Biochemist: This site on a PIG-L deacetylase family protein from Bacillales mixes greasy side chains, exposed strand backbone and arginines. How does a binder cover the grease without stranding the polar groups?

The target sequence is: MSNILNVIVIAAHPDEPEIYAGAISALYAEMGHRVKFVTLTDGCCGHHEMCGEELIARRKQEADEAAKHLGVLEYVVLPIPDGELMPTPEVRKEVIRQIRGWEADIVRCPMRYRKCRP

The starting 92-residue minibinder is: QTVEEIAEEMAKEAEEMGFEPEVFKLNEEDFPEFEVEEDDFDANVVVSPDGNEMIIIFVVDFEDDEELLQLIDLIFFNMENFDKLMDRLLKQ

This is the structural model for those sequences.
């Protein structure tokens, strides 16, 4: 029997998991692994007064649609405002909750790196 | 079969699909600014086929509190450095 891994991708903002880790996550899902996306913020940049409930709900719907397209089993958008992400004890506990609740074997942290090649 | 061995198999499958995977331990080469006390983390670095993106994969024991706290520090460090990395690539 093949071992199935629990993979969790943790990023700061919505759309970052699918932009920077979408292709490789879809590959892992195709191989039968369980993939979850978590963003720590809701993506409300600058003024929180300008990020209404309708925008947050739209981003959640877009996240769910992206997960379905990629074969990702769950896409969680945490409610931390974009400009307020800090490694506080409360945020750390929430990240641990996500990792343990998923029983993650692998945590992916997208980093965009471009080699210096013209 | 360990989780690390399965991650390396997944890296081989990614290579067959056109990715350029590498396996790194998160101790010395890729994040010299992190204070990694021991060889507590294994990392697999997967480079996109066009060479423009790199994804770091951390193999974890989700029941180990100390490892998770160290991983969380790395996650926040990576998030802070994302924009700085892009600036570096454009300059170099």

Structural biologist: Its third strand pairs with a target strand, and two helices lie on either side. All structures and outcomes here are computed, with no experiment behind them. Each round is compared with the working design, and mutations carry forward only if it ranks better. Three-letter residue names mean the target unless I say otherwise.

Biochemist: Take E53D and L68M. The binder's glutamate grazes Ile19 and Tyr20, and its leucine rests against Ile99 and Arg100.

Structural biologist: The pair ranks worse. No reliable binding mode emerges, so neither mutation can be singled out.

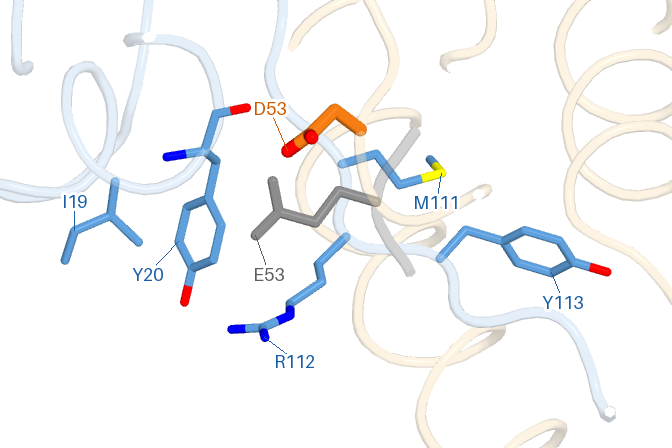
E53D, overlaid on the earlier pose near Tyr20 and Arg112, with the old side chain gray, the new orange and target residues blue. In every panel, a dashed line is a polar contact in that particular model; some don't hold up in repeat predictions, and the text doesn't count them.

Biochemist: What about I56R, I57F and Q92F? The first isoleucine pairs with the Cys109 backbone and touches Met111, the second meets Arg108, and the glutamine has no lasting partner.

Structural biologist: They are predicted to diminish binding, and the placement becomes uncertain. Added charge and bulk may disturb the pairing strand.

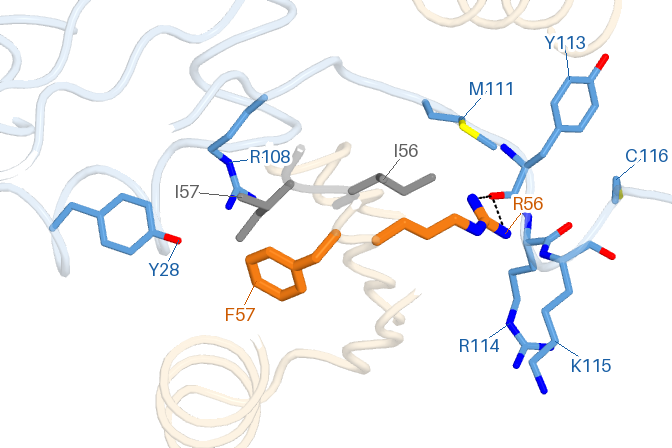
I56R and I57F near Arg108 and Met111.

Biochemist: Next are F31V, G51Q and F58L. Only position 58 holds the target, meeting Val107 through backbone and side chain.

Structural biologist: These are predicted to be tolerated, ranking about level, and are not kept. The binder sits differently: its Val31 reaches Leu27, while positions 51 and 58 make no consistent contact.

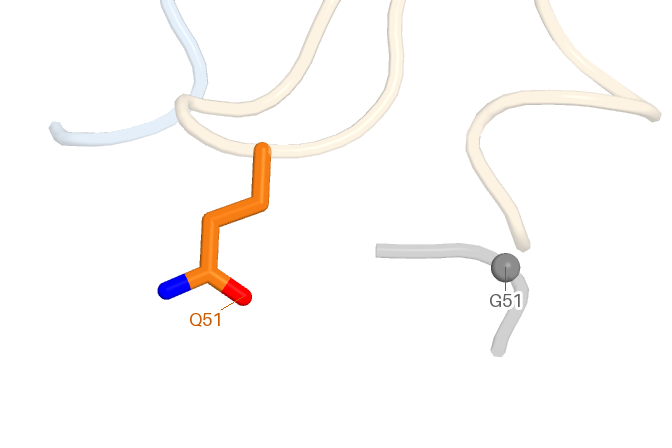
G51Q, with the old binder overlaid on the new pose and no target residue close enough to draw.

Biochemist: And F31K, F62L and E63A? Position 31 is free, 62 hydrogen-bonds to Arg100 through its backbone and touches Glu103, and 63 brushes Arg100.

Structural biologist: That combination ranks worse, without a dependable complex. Removing an acid near Arg100 could contribute.

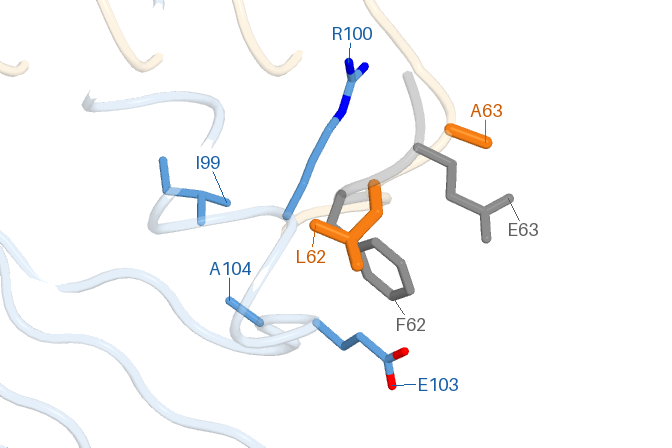
F62L and E63A near Arg100 and Glu103.

Biochemist: How do I55F and F76Y fare? The isoleucine touches Ala21, Ile24 and Arg108; the phenylalanine sits among Leu40, Leu85, Pro87 and Val91.

Structural biologist: They are predicted to be damaging, and the docking is unresolved. A ring might crowd position 55, or the hydroxyl might lack a partner in that oily pocket.

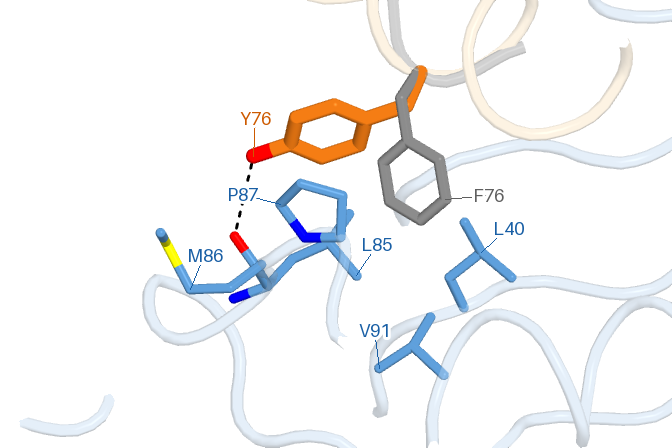
F76Y among Leu40, Leu85, Pro87 and Val91.

Biochemist: Consider M10F and L71D. The methionine contacts Leu5, Tyr28, Met31, His33 and Ile106, and the leucine covers Val107.

Structural biologist: The variant ranks worse and has no trustworthy placement. Burying aspartate against valine is a plausible cost.

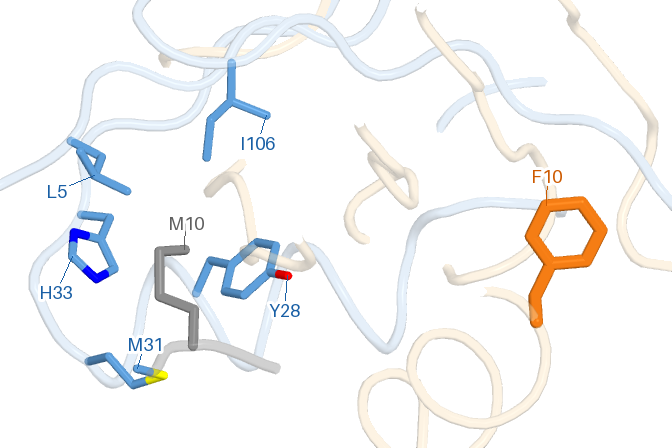
M10F, overlaid on the earlier pose near Leu5, Tyr28 and Met31.

Biochemist: G51T and L89V change two positions with no regular hold on the target.

Structural biologist: They are predicted to diminish binding, leaving the arrangement in doubt. The contacts don't explain why.

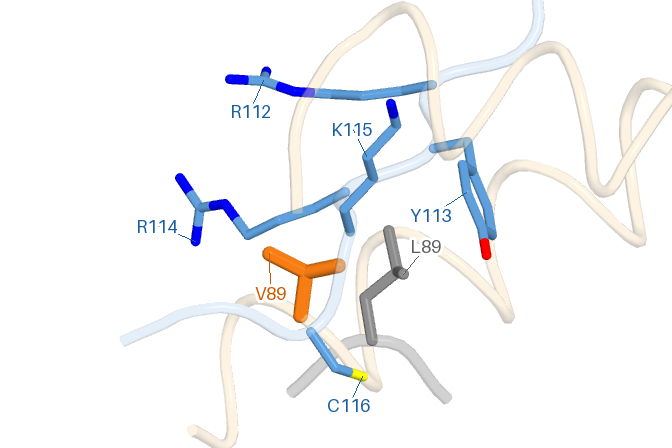
L89V, overlaid on the earlier pose near Tyr113 and Arg114.

Biochemist: Now Q1L, F58L and D73N. The glutamine skims Asn3, the phenylalanine lies on Val107, and the aspartate forms a salt bridge with Arg92.

Structural biologist: This set ranks worse, with no convincing complex. F58L appeared in a tolerated set earlier, so I suspect the lost charge opposite Arg92.

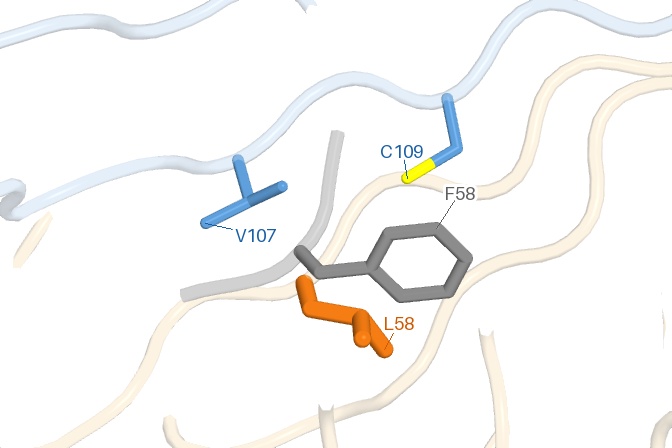
F58L beside Val107 and Cys109.

Biochemist: What of L68P and L89F? The first leucine meets Ile99 and Arg100; the second has no settled partner.

Structural biologist: The prediction is that they are damaging, and the binder's position is unclear. Proline lacks a backbone NH and probably disrupts the second helix.

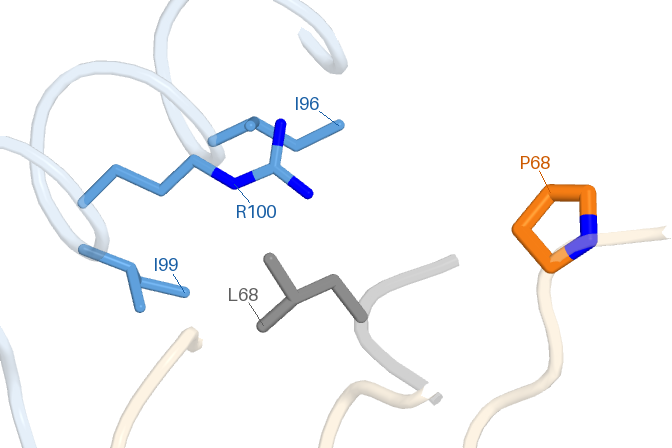
L68P, overlaid on the earlier pose near Ile96, Ile99 and Arg100.

Biochemist: Then N52T, F58S and D64L. The asparagine grazes Arg112, the phenylalanine covers Val107, and the aspartate brushes Arg100.

Structural biologist: They rank worse and give no reliable geometry. Serine may leave too little hydrophobic cover at the strand pairing.

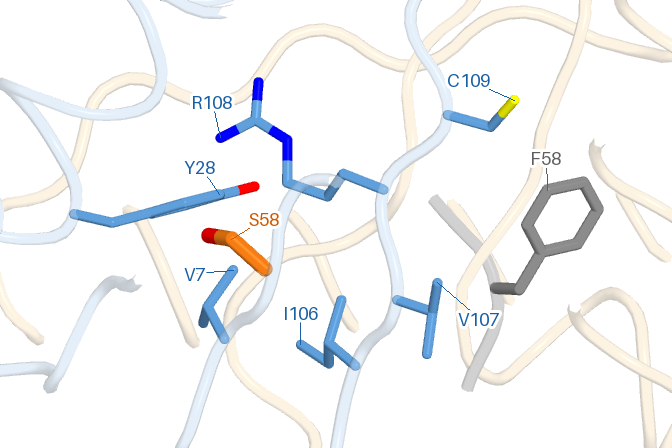
F58S, overlaid on the earlier pose near Val107 and Cys109.

Biochemist: What happens with M17L and I55E? The methionine touches Leu27, and the isoleucine lies against Ala21, Ile24 and Arg108.

Structural biologist: The pair ranks far better and becomes the working design. The binder's Glu55 forms a salt bridge with Arg108 and touches Cys109 and Pro110, while position 17 lets go. The binder shifts, loosening its first helix's contacts and gaining a backbone hydrogen bond from position 34 to Arg108. Satisfying that arginine is the likely benefit, though I55E is not isolated.

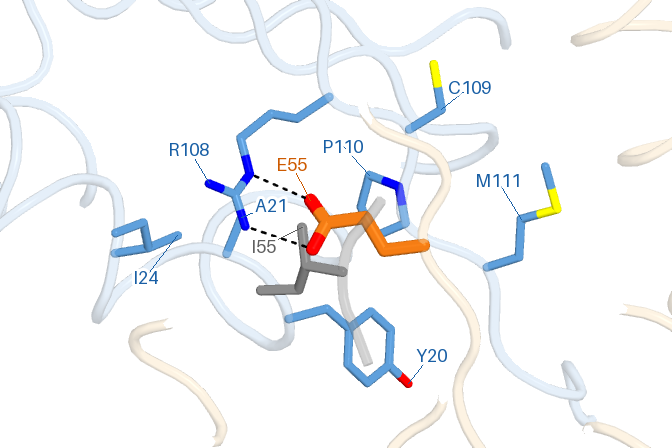
I55E near Ile24, Arg108 and Pro110.

Biochemist: From there, E35D, V36I and E53P? Position 35 touches Met31, the backbone at 36 bonds to Tyr28, and 53 now meets Tyr20 and forms a salt bridge with Arg112.

Structural biologist: These are predicted to diminish binding. Positions 35 and 36 disengage, the proline just grazes Met111, and the shifted binder loses contacts with Arg108. Proline may distort the strand.

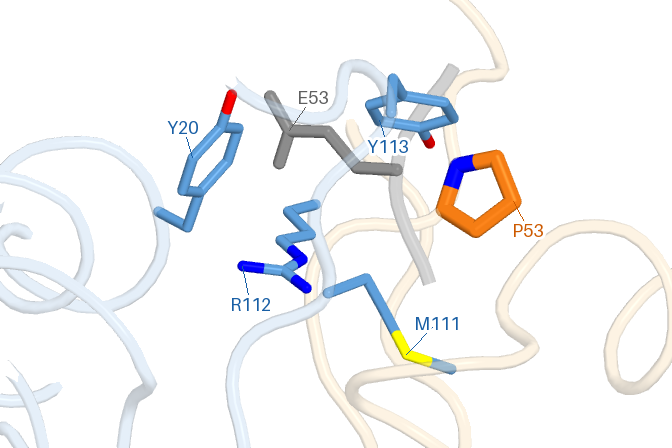
E53P near Tyr20, Met111 and Arg112.

Biochemist: How about E53L, I56F and F76M? The glutamate meets Tyr20 and Arg112, the isoleucine pairs with Cys109, and the phenylalanine occupies the Leu85 pocket.

Structural biologist: Together they are predicted to boost binding, and all three join the working design. The binder's Leu53 lies against Tyr20, Met111 and Arg112, so that salt bridge seems dispensable. Its Phe56 keeps the backbone bond, and its Met76 contacts Leu85, Pro87 and Val91, trading Leu40 for Met86. Better nonpolar fit is plausible, but the credit is shared.

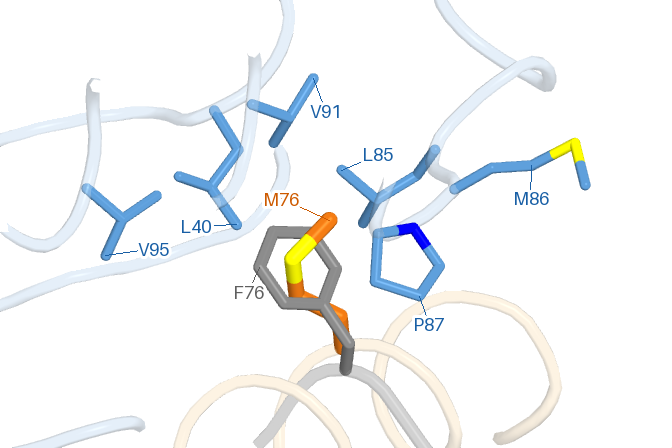
F76M among Leu85, Met86, Pro87 and Val91.

Biochemist: Take M54A, D61K and M79V. Position 54 pairs with and rests on Met111, 61 is free, and 79 touches Ala11, Ala12, Cys109 and Met111.

Structural biologist: The result ranks far worse. The alanine keeps only the backbone bond, the lysine finds no partner, and the valine meets Ala12, Leu40 and Leu85. Both shortened side chains leave Met111, which probably matters.

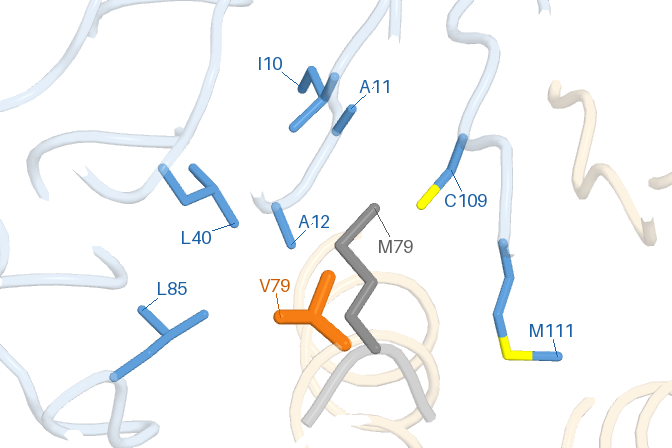
M79V near Ala12, Leu40, Cys109 and Met111.

Biochemist: And E55M, F58I and D83N? The glutamate forms a salt bridge with Arg108, the phenylalanine holds Val107, and the aspartate touches Tyr113 and engages Arg114 by both charge and hydrogen bond.

Structural biologist: They are predicted to be severely damaging. The isoleucine retains Val107, and the asparagine still bonds to the Arg114 backbone. The methionine touches Tyr20 and Arg108 through Pro110, but two salt bridges are gone, which likely outweighs the extra packing.

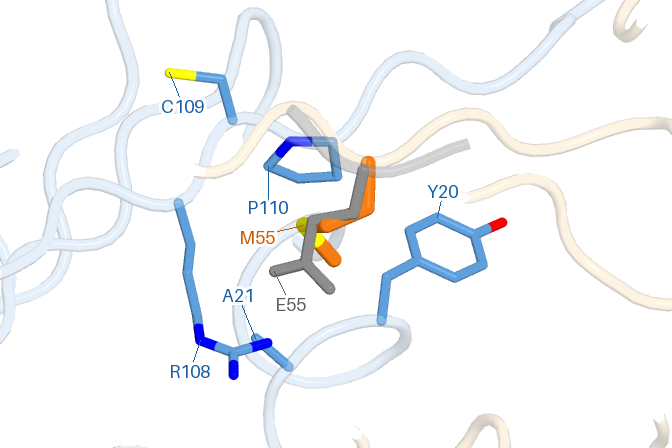
E55M near Tyr20, Arg108 and Pro110.

Biochemist: What about F56A and N78S? The phenylalanine bonds to Cys109 through its backbone, and the asparagine touches Met111.

Structural biologist: This pair ranks worse. Both contacts survive, though others slip, including a backbone bond to Arg100. The smaller side chains may support the binder's own fold less well.

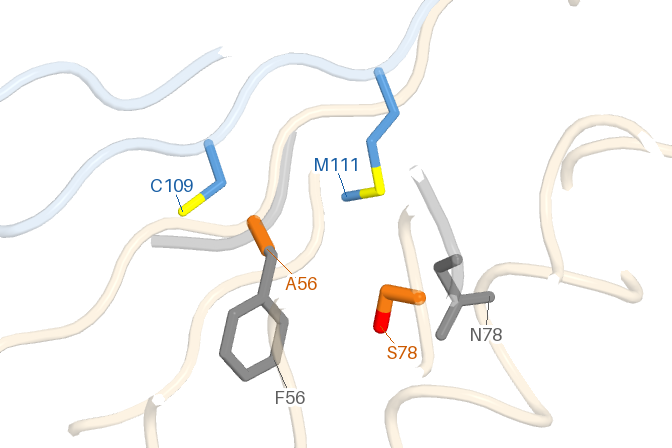
F56A and N78S beside Cys109 and Met111.

Biochemist: Now F56N and L68F. Position 56 pairs with Cys109, and the leucine nestles against Ile96, Ile99 and Arg100.

Structural biologist: They are predicted to diminish binding sharply, with no credible placement. Asparagine is a poor strand former, and a ring may crowd position 68.

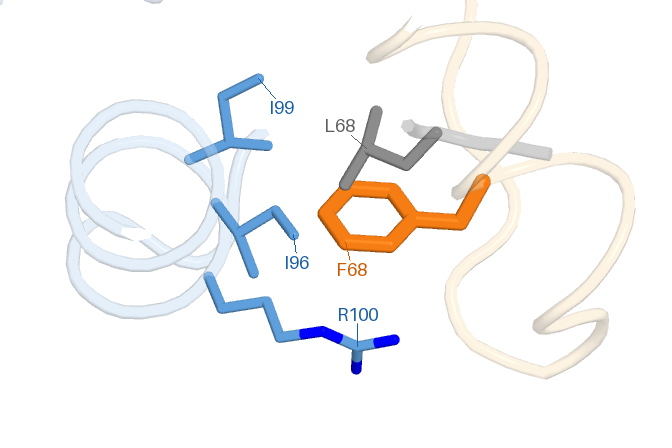
L68F near Ile96, Ile99 and Arg100.

Biochemist: Consider F58M, E80L and D83N. The phenylalanine holds Val107, the glutamate touches Leu85, and the aspartate engages Tyr113 and Arg114.

Structural biologist: The ranking is about unchanged, so they are not kept. The methionine preserves the Val107 contacts, the leucine meets Leu40, and the asparagine loses the salt bridge but keeps its other contacts. Since D83N is tolerated in this company, the earlier steep drop points more toward E55M, though F58I could contribute.

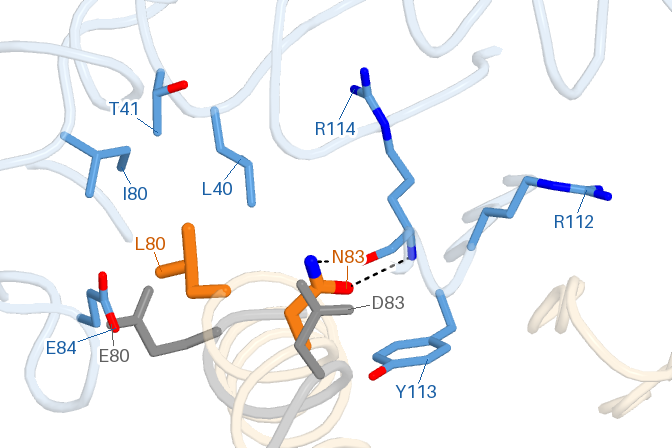
D83N and E80L near Leu40, Tyr113 and Arg114.

Biochemist: Which design comes out best overall?

Structural biologist: The one carrying M17L, E53L, I55E, I56F and F76M. It ranks far better than the start, and its interface is predicted with confidence.

Its sequence is: QTVEEIAEEMAKEAEELGFEPEVFKLNEEDFPEFEVEEDDFDANVVVSPDGNLMEFIFVVDFEDDEELLQLIDLIMFNMENFDKLMDRLLKQ

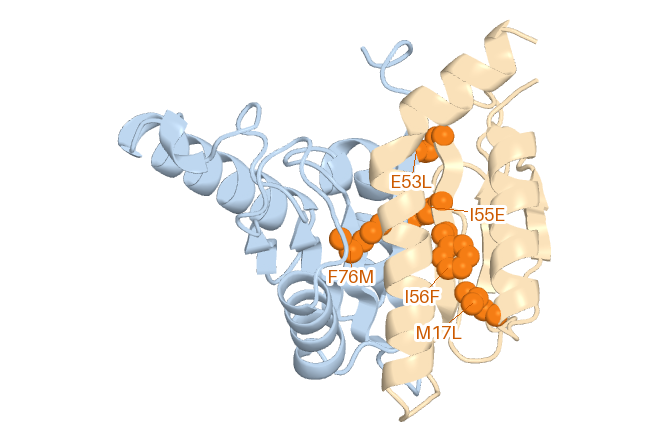
The final complex, with the target pale blue, the binder pale orange and the mutated side chains as orange spheres.

Biochemist: So what does this target want?

Structural biologist: The predictions favor a strand whose positions 54, 56, 58 and 60 pair with the backbone of Met111, Cys109, Val107 and Asp105. Along it, they favor glutamate at 55 facing Arg108, leucine at 53 against Tyr20, and sizable hydrophobic residues at 56 and 58. Methionines at 54 and 79 cover Met111. The second helix supplies leucine at 68 against Ile96 and Ile99, methionine at 76 by Leu85, and aspartates at 65 and 73 for Arg100 and Arg92; the charge at 83 appears more negotiable.

They disfavor proline in that strand or helix, small or polar residues at 56, shortening the side chains around Met111, and leaving Arg108 without an acid. Every round combines mutations, so each single-position preference remains an inference.